# Tuning an antibody Fv against a DUF952 protein

The target is a DUF952 domain-containing protein from Cyanophyceae.

Target sequence: MLFHIVESTNWAAAKERGMYEPDSLAAEGFIHLSKEQQVSGTVERFYKGRSDLVILEIDPKLLQASLCYDQVPGHGVFPHLYGPLNLEAVVRVWTIDSFFDSLNQHK

Starting Fv, with heavy chain (HC) and light chain (LC) each numbered sequentially: VH: QVQLQQSGAELVKPGASVKLSCKASGYTFTKYAINWVRQRPEQGLEWIGWIAPDDGFTQYNEKFKGKATLTTDTSSSTAYMQLSRLTSEDSAVYFCARFVVLGEDDYWGQGTLVTVSA VL: DIVMTQSPATLSVTPGDRVSLSCRASQSIINHLHWYQQKSHESPRLLIKYASTLDSGIPSRFSGSGSGSDFTLSINSVEPEDVGVYYCQNTKGSPTTFGAGTKLELK

This is the structural model for those sequences.
Amino acid sequence: MLFHIVESTNWAAAKERGMYEPDSLAAEGFIHLSKEQQVSGTVERFYKGRSDLVILEIDPKLLQASLCYDQVPGHGVFPHLYGPLNLEAVVRVWTIDSFFDSLNQHK
Amino acid sequence: QVQLQQSGAELVKPGASVKLSCKASGYTFTKYAINWVRQRPEQGLEWIGWIAPDDGFTQYNEKFKGKATLTTDTSSSTAYMQLSRLTSEDSAVYFCARFVVLGEDDYWGQGTLVTVSA
Amino acid sequence: DIVMTQSPATLSVTPGDRVSLSCRASQSIINHLHWYQQKSHESPRLLIKYASTLDSGIPSRFSGSGSGSDFTLSINSVEPEDVGVYYCQNTKGSPTTFGAGTKLELK
Repeated sequence: MLFHIVESTNWAAAKERGMYEPDSLAAEGFIHLSKEQQVSGTVERFYKGRSDLVILEIDPKLLQASLCYDQVPGHGVFPHLYGPLNLEAVVRVWTIDSFFDSLNQHK
Repeated sequence: QVQLQQSGAELVKPGASVKLSCKASGYTFTKYAINWVRQRPEQGLEWIGWIAPDDGFTQYNEKFKGKATLTTDTSSSTAYMQLSRLTSEDSAVYFCARFVVLGEDDYWGQGTLVTVSA
Repeated sequence: DIVMTQSPATLSVTPGDRVSLSCRASQSIINHLHWYQQKSHESPRLLIKYASTLDSGIPSRFSGSGSGSDFTLSINSVEPEDVGVYYCQNTKGSPTTFGAGTKLELK
């Protein structure tokens, strides 16, 4: 499973539109995703102290846009989605706390 | 500085397996993918696959699925490639590499010669 | 898979010649194209990165051009030490692929 961190208001808007197209897609050409082990680092780098976020759990087999794994200099290899995120691929939505509680319970 | 040091030459019999190593130094090993490339005698470069050392995620060239298995040991900053069921077609030099990314250079190991001989 | 087609397969030259080596991708790779030189019994040596950026320490007689799917490596005055095989490499997406190479040899 892959993961994406998004503001809860932006996710709500995407559900109403039927497709998720964040500003980063226009600006960078892709949507940044995370492998499970990368989520905590992404939260620390970009979303520290935020409480207005959800984590989308994504089944890569259901993605319509092209998925590539790109080396991010100094940070590892990350999944990047080169196009809009189709909502059928989102299989679960987590709060930040519920996501990390789930990881601790499965240790 | 960044260095990828590969294990020494291997002489093996058909049907055997071999495990090649690639020891990284001079950078944070878990932050960069390690790629493997085959070069058979008098032939071009063939990409085998890559591994992300932080979680062991791999992608393989379809041609090498079932032939090559990529692993890492993060405690020793070493990447491994196991080649199984060797035939004479597997005789080659095998490279490990950290491929170029924007704003940075590439780095290649010196290559490991594998010779499969009856 | 993105197929990289290099031409010509062999190029016989005289020192001082201006030469061009072609690399074509089967679909756009934007500028994720790199050129390597390989001499006998050596590891590949990076010449050009991201289509047109000369790597440090590479002589200025080498240059790269092109974008999208058509790329060219140029040597404006061939020297005897330029003998070897030249490979293009695609690093956009998976799998990473190499062209079959162009052998540069002296007449």

Nothing here was measured: every structure and every effect on binding is a computed prediction.

## Design 1: HC Y32F + HC V101A + LC G93R

The HC Y32F + HC V101A + LC G93R variant was predicted to lose much of its affinity. It had no reliable bound structure. In the starting design, HC Tyr32 in CDR-H1 lay against target Gln71, Pro73 and Gly74 and hydrogen-bonded to the Gly74 backbone, while HC Val101 in CDR-H3 met Gln71 and Pro73. Phenylalanine lacks tyrosine's hydroxyl, alanine covers less surface than valine, and arginine adds bulk where LC Gly93 grazed target Cys68. Any of these could have hurt.

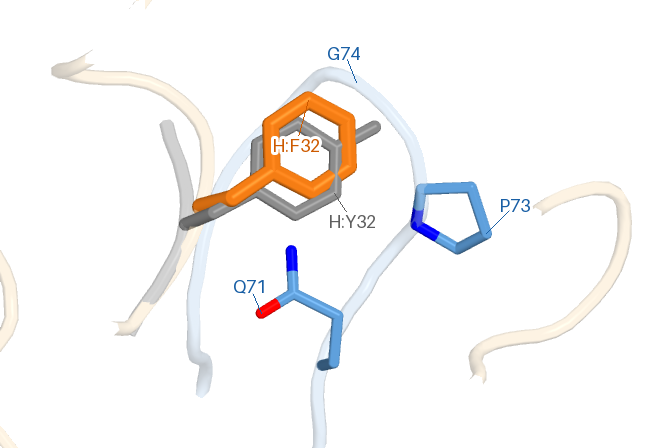
HC Y32F beside target Gln71, Pro73 and Gly74, with the old side chain gray, the new one orange and target residues blue. Each close-up shows one of several predicted models, with close polar atoms joined by dashes; the text counts only contacts that most of the models share.

## Design 2: HC F57M

With HC F57M, the binder likely ranked above the starting design, and it became the best design so far. Methionine kept this CDR-H2 position's contacts with target Lys35 and Tyr69. Nearby, HC Ala52 now rested on target Val77, and HC Asp55 gained a hydrogen bond to target Gln37. Trading a rigid ring for a flexible hydrophobic chain may have let the loop settle closer.

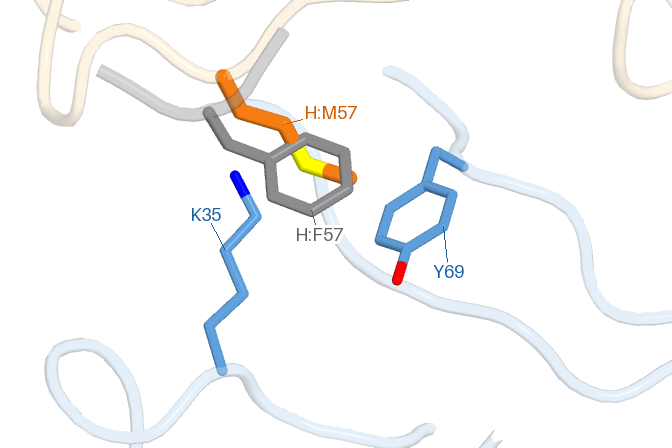
HC F57M with target Lys35 and Tyr69.

## Design 3: HC Y32I + HC W50Y + LC S94N

The binder bearing HC Y32I + HC W50Y + LC S94N was expected to engage the target far less tightly than Design 2. No dependable complex emerged. Isoleucine removed HC Tyr32's ring and hydroxyl, and tyrosine shrank the broad surface that HC Trp50 had laid on target Tyr69 and Val77. LC Ser94 had only brushed target Cys68, so the HC replacements were the likelier culprits.

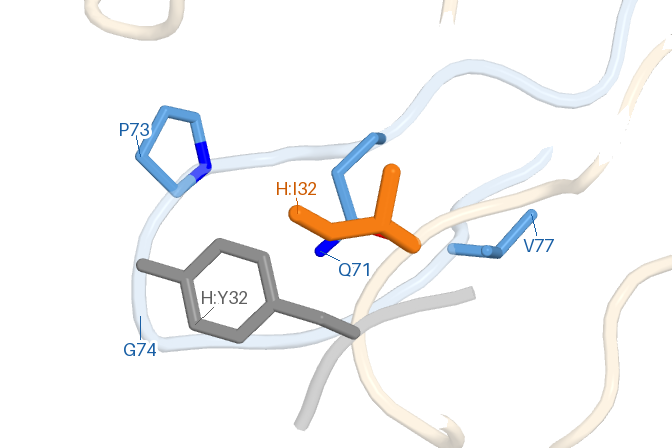
HC Y32I with target Gln71, Pro73, Gly74 and Val77.

## Design 4: LC I30L

After LC I30L, the binder likely bound as before. Neither isoleucine nor leucine made lasting contact with the target from this CDR-L1 position, as might be expected for a conservative replacement outside the interface. Design 2 remained the best design so far.

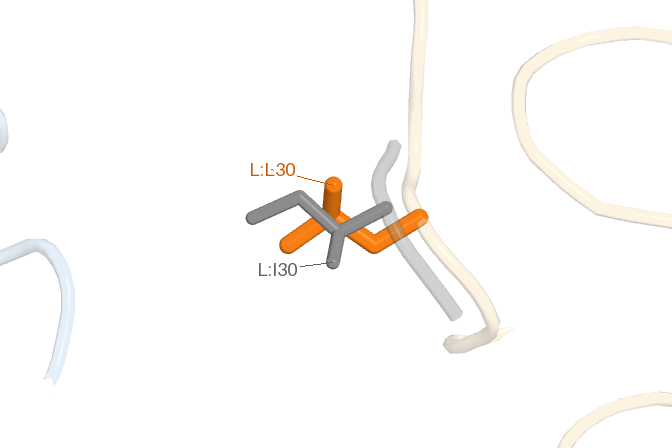
LC I30L, with no target residue near enough to draw.

## Design 5: HC K31G + LC I30L

The HC K31G + LC I30L variant kept about the same predicted affinity. HC Lys31 had leaned on target Gly74 and His75, and glycine gave that up, but the backbone hydrogen bonds to target Gln71 and Gly76 survived. Since LC I30L was neutral alone, HC position 31 appeared to work mainly through its backbone. Neither replacement was adopted.

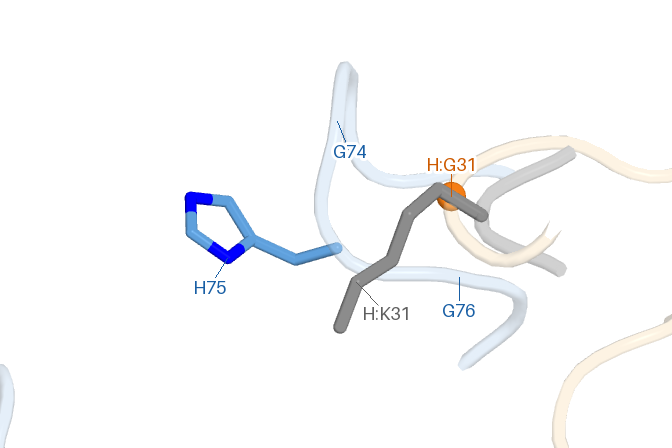
HC K31G with target Gly74, His75 and Gly76.

## Design 6: HC Q59M + HC E104G + LC S94I

With HC Q59M + HC E104G + LC S94I, the binder likely ranked far below the best design so far. In Design 2, HC Glu104 in CDR-H3 sat against target Pro73, and glycine lost that contact. HC Met59 skimmed target Tyr69 just as glutamine had, while LC Ile94 lost serine's faint touch on target Cys68. These small changes did not fully explain the drop, though glycine may also have loosened CDR-H3.

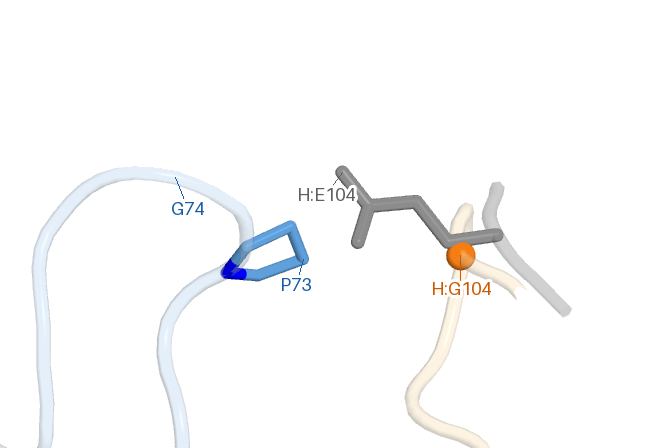
HC E104G with target Pro73 and Gly74.

## Design 7: HC E104Y

The binder bearing HC E104Y was predicted to hold the target much less tightly than Design 2. This replacement alone left the model unable to place the binder with confidence. Aromatic rings often stack well on proline, yet tyrosine was no substitute for glutamate beside target Pro73. Together with Design 6, this suggested that glutamate's particular shape or charge mattered, perhaps by supporting CDR-H3.

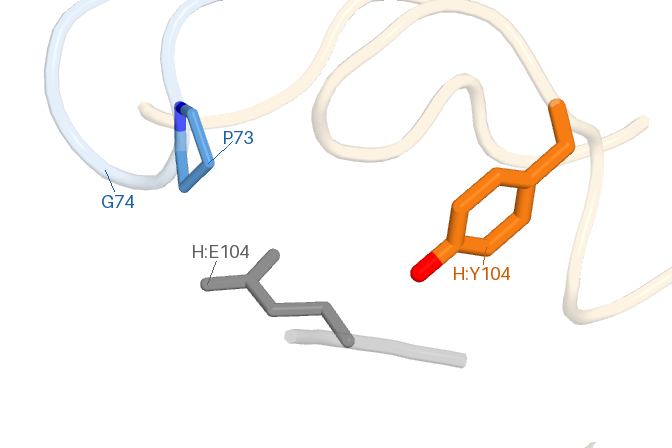
HC E104Y, laid onto the earlier design's pose, with target Pro73 and Gly74.

## Design 8: HC Y32F + HC E104Y + LC G93R

After HC Y32F + HC E104Y + LC G93R, the binder likely bound far more loosely. Its placement was again uncertain. HC Tyr32 lost its hydroxyl, and arginine replaced a glycine that had lightly touched target Cys68 and Asp70. Because HC E104Y was so damaging alone, little could be learned about its companions, except that they did not rescue it.

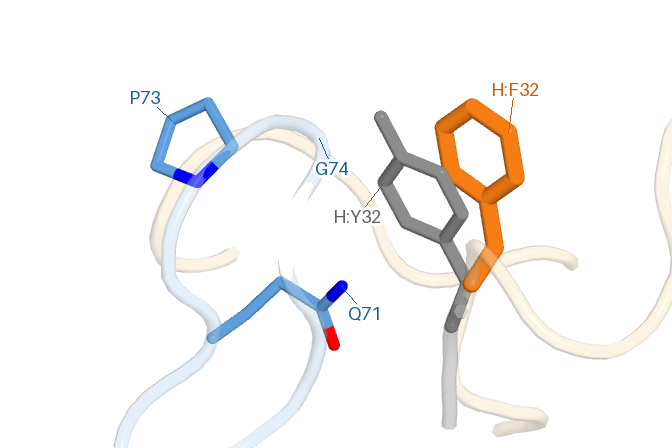
HC Y32F with target Gln71, Pro73 and Gly74.

## Design 9: HC Y32W + HC V101I + HC L102K

The HC Y32W + HC V101I + HC L102K variant lost predicted affinity. HC Trp32 still covered target Gln71, Pro73 and Gly74, but the hydrogen bond to the Gly74 backbone was gone. HC Ile101 kept valine's contacts, and HC Lys102, like leucine, only grazed target Pro73. A new salt bridge from HC Asp54 to target Lys35 did not make up the difference. The missing hydrogen bond was a plausible cause, though not an isolated one.

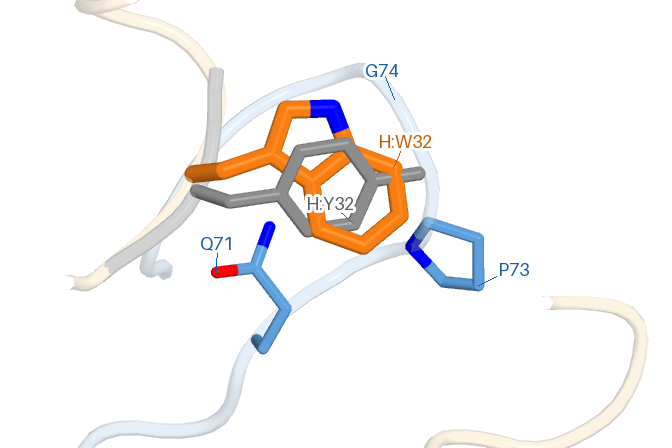
HC Y32W with target Gln71, Pro73 and Gly74.

## Design 10: HC A33Y + HC D55K

With HC A33Y + HC D55K, the binder likely ranked well below the best design so far. The model found no convincing way to dock it. HC Asp55 had formed a salt bridge with target Lys35 and a hydrogen bond with target Gln37, so lysine there would set like charges together. HC Ala33 had made a backbone hydrogen bond to target Gln71, a close approach that tyrosine could crowd.

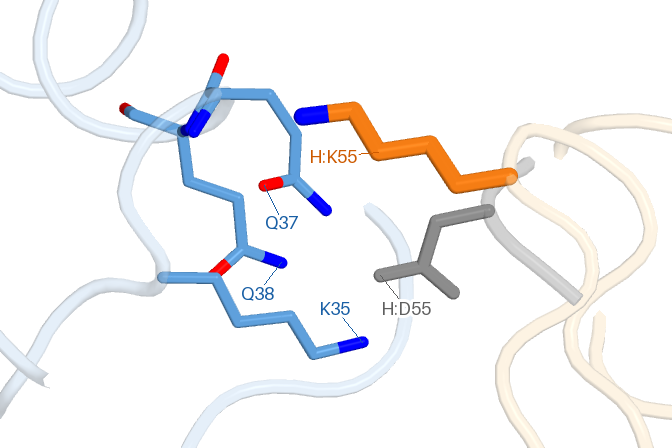
HC D55K, laid onto the earlier design's pose, with target Lys35, Gln37 and Gln38.

## Design 11: HC L102K + LC H32R

The binder bearing HC L102K + LC H32R was predicted to engage the target more tightly than Design 2. LC His32 in CDR-L1 had made no sustained contact, whereas the longer, positively charged arginine formed a salt bridge with target Asp70 and a hydrogen bond with target Tyr82. HC position 102 stayed at the fringe of target Pro73, so arginine probably supplied the gain. Both replacements were carried forward in the new best design so far.

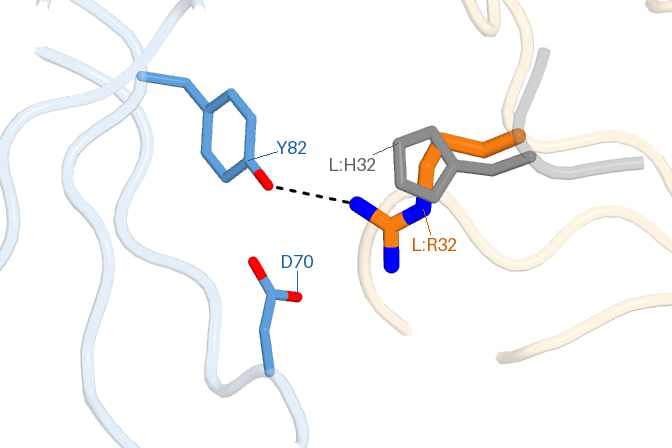
LC H32R with target Asp70 and Tyr82.

## Design 12: HC K31N + HC E104I

After HC K31N + HC E104I, the binder likely bound much more loosely than Design 11. No trustworthy complex was found. HC position 31 had tolerated glycine, which kept its backbone bonds to target Gln71 and Gly76, while every design lacking HC Glu104 had fared badly. Isoleucine beside target Pro73 was thus the stronger suspect, although asparagine was not cleared.

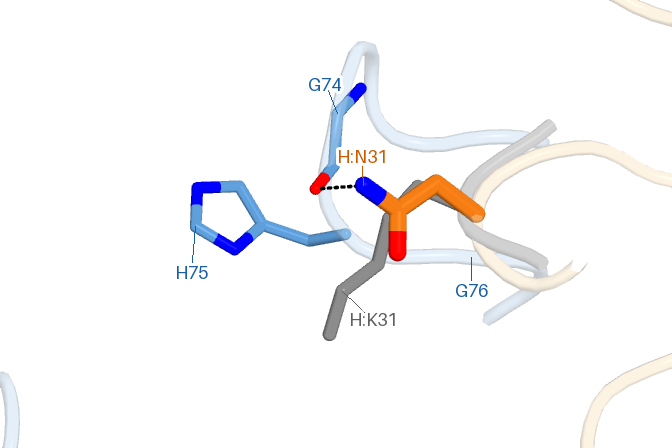
HC K31N with target Gly74, His75 and Gly76.

## Design 13: HC Y32L + HC V101I + LC R32M

The HC Y32L + HC V101I + LC R32M variant suffered a large loss of predicted affinity. Its binding mode was unresolved. Leucine could not supply HC Tyr32's hydrogen bond to target Gly74, nor methionine the polar links from LC Arg32 to target Asp70 and Tyr82. HC Ile101 had kept its contacts in Design 9, so stripping polar anchors from both chains seemed the likelier explanation.

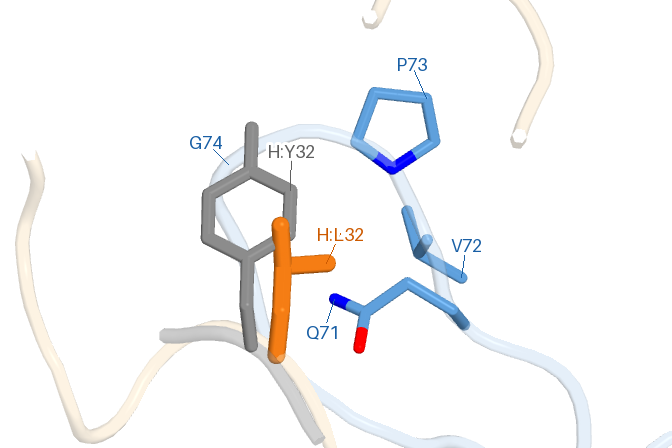
HC Y32L, laid onto the earlier design's pose, with target Gln71, Val72, Pro73 and Gly74.

## Design 14: LC I30L + LC K92F + LC T96G

With LC I30L + LC K92F + LC T96G, the binder likely ranked above Design 11, and all three were carried forward. LC Lys92 in CDR-L3 had not engaged the target, but phenylalanine nestled against target Cys68 and Tyr82, both good partners for an aromatic ring. LC Leu30 now brushed Tyr82, and LC position 96 remained out of contact. Phenylalanine probably contributed most, though it was never tested alone.

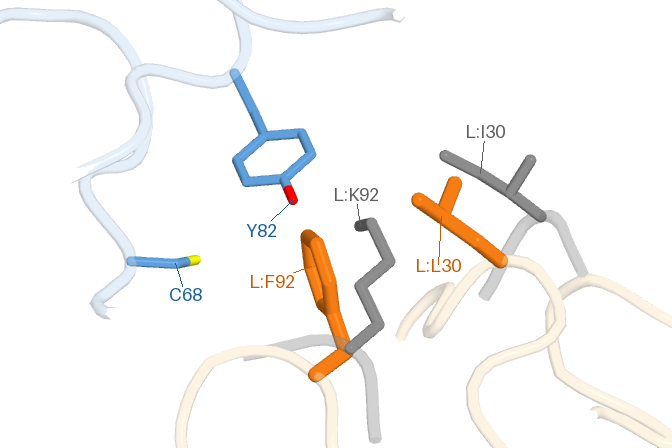
LC K92F and LC I30L with target Cys68 and Tyr82.

## Design 15: HC A33Y + LC F92I + LC G93Y

The binder bearing HC A33Y + LC F92I + LC G93Y was expected to grip the target far less tightly than Design 14. It could not be placed reliably. Isoleucine removed the ring lying on target Cys68 and Tyr82, while tyrosines replaced tiny residues next to target Gln71 (HC Ala33) and Cys68 (LC Gly93). Crowding, lost packing or both may have been responsible.

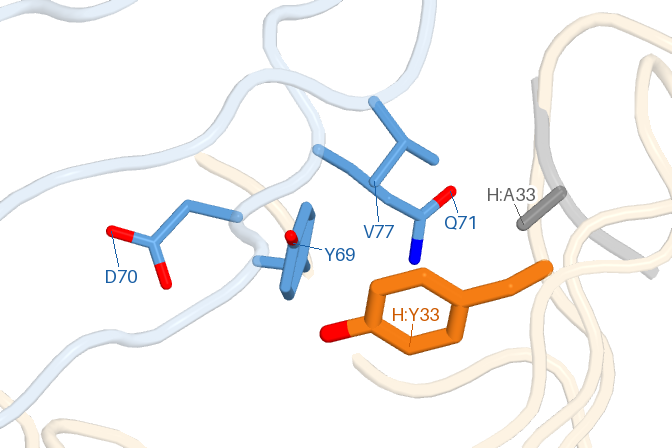
HC A33Y with target Tyr69, Asp70, Gln71 and Val77.

## Design 16: HC A33H + HC A52N

After HC A33H + HC A52N, the binder likely bound far more weakly, and no credible complex was obtained. HC Ala33 had hydrogen-bonded to target Gln71 through its backbone, and HC Ala52 had rested on target Val77. Both replacements put larger, polar groups into what were probably tight spaces, and their effects could not be separated.

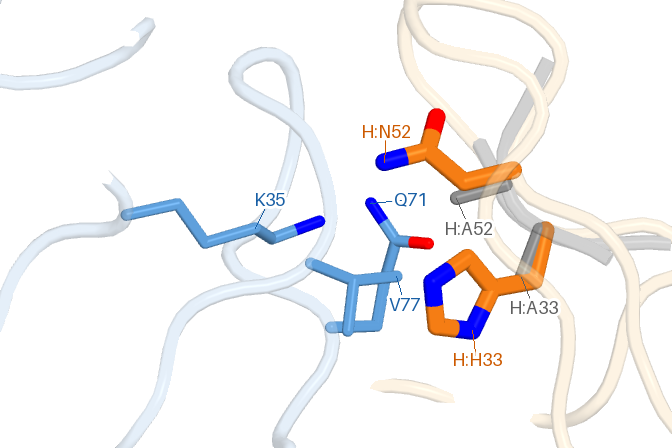
HC A33H and HC A52N, laid onto the earlier design's pose, with target Lys35, Gln71 and Val77.

## What this target wants

Design 14 was the best overall, with a confidently modelled interface and a predicted rank far above the start. It carried HC F57M + HC L102K + LC I30L + LC H32R + LC K92F + LC T96G.

Final sequence: VH: QVQLQQSGAELVKPGASVKLSCKASGYTFTKYAINWVRQRPEQGLEWIGWIAPDDGMTQYNEKFKGKATLTTDTSSSTAYMQLSRLTSEDSAVYFCARFVVKGEDDYWGQGTLVTVSA VL: DIVMTQSPATLSVTPGDRVSLSCRASQSILNRLHWYQQKSHESPRLLIKYASTLDSGIPSRFSGSGSGSDFTLSINSVEPEDVGVYYCQNTFGSPGTFGAGTKLELK

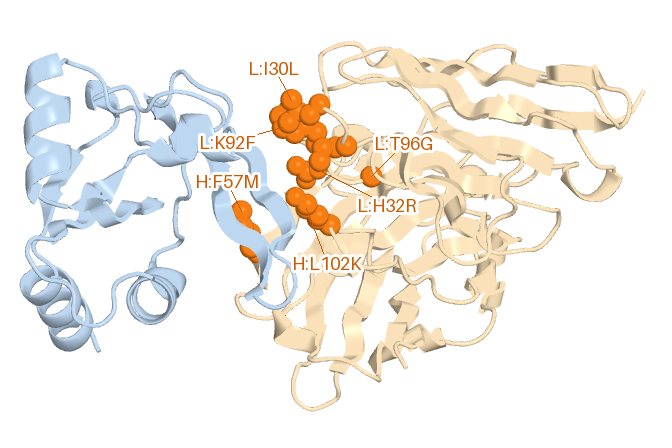
The final complex, with the target pale blue, the binder pale orange and side chains that differ from the start as orange spheres.

The predictions favored a binder built around the target's strand-loop-strand segment from Cys68 to Val77. The backbone at HC positions 31 and 33 hydrogen-bonded to target Gln71, with position 31 also reaching Gly76. HC Tyr32 offered both a ring and a hydrogen bond at the Pro73 and Gly74 turn, and HC Val101 added compact hydrophobic packing. Beside them, the models favored a broad aromatic at HC Trp50 over target Tyr69 and Val77, a small HC Ala52, and a flexible HC Met57 against target Lys35 and Tyr69.

Complementary charges flanked this core: acidic HC Asp55 for target Lys35, and basic LC Arg32 for target Asp70, with a hydrogen bond to Tyr82. An aromatic at LC position 92 suited target Cys68 and Tyr82.

The predictions argued against replacing HC Glu104, even though it was not among the final design's main contacts. They also disfavored replacing HC Tyr32, enlarging HC Ala33, HC Ala52 or LC Gly93, and removing either flanking charge, though those warnings all came from combined replacements.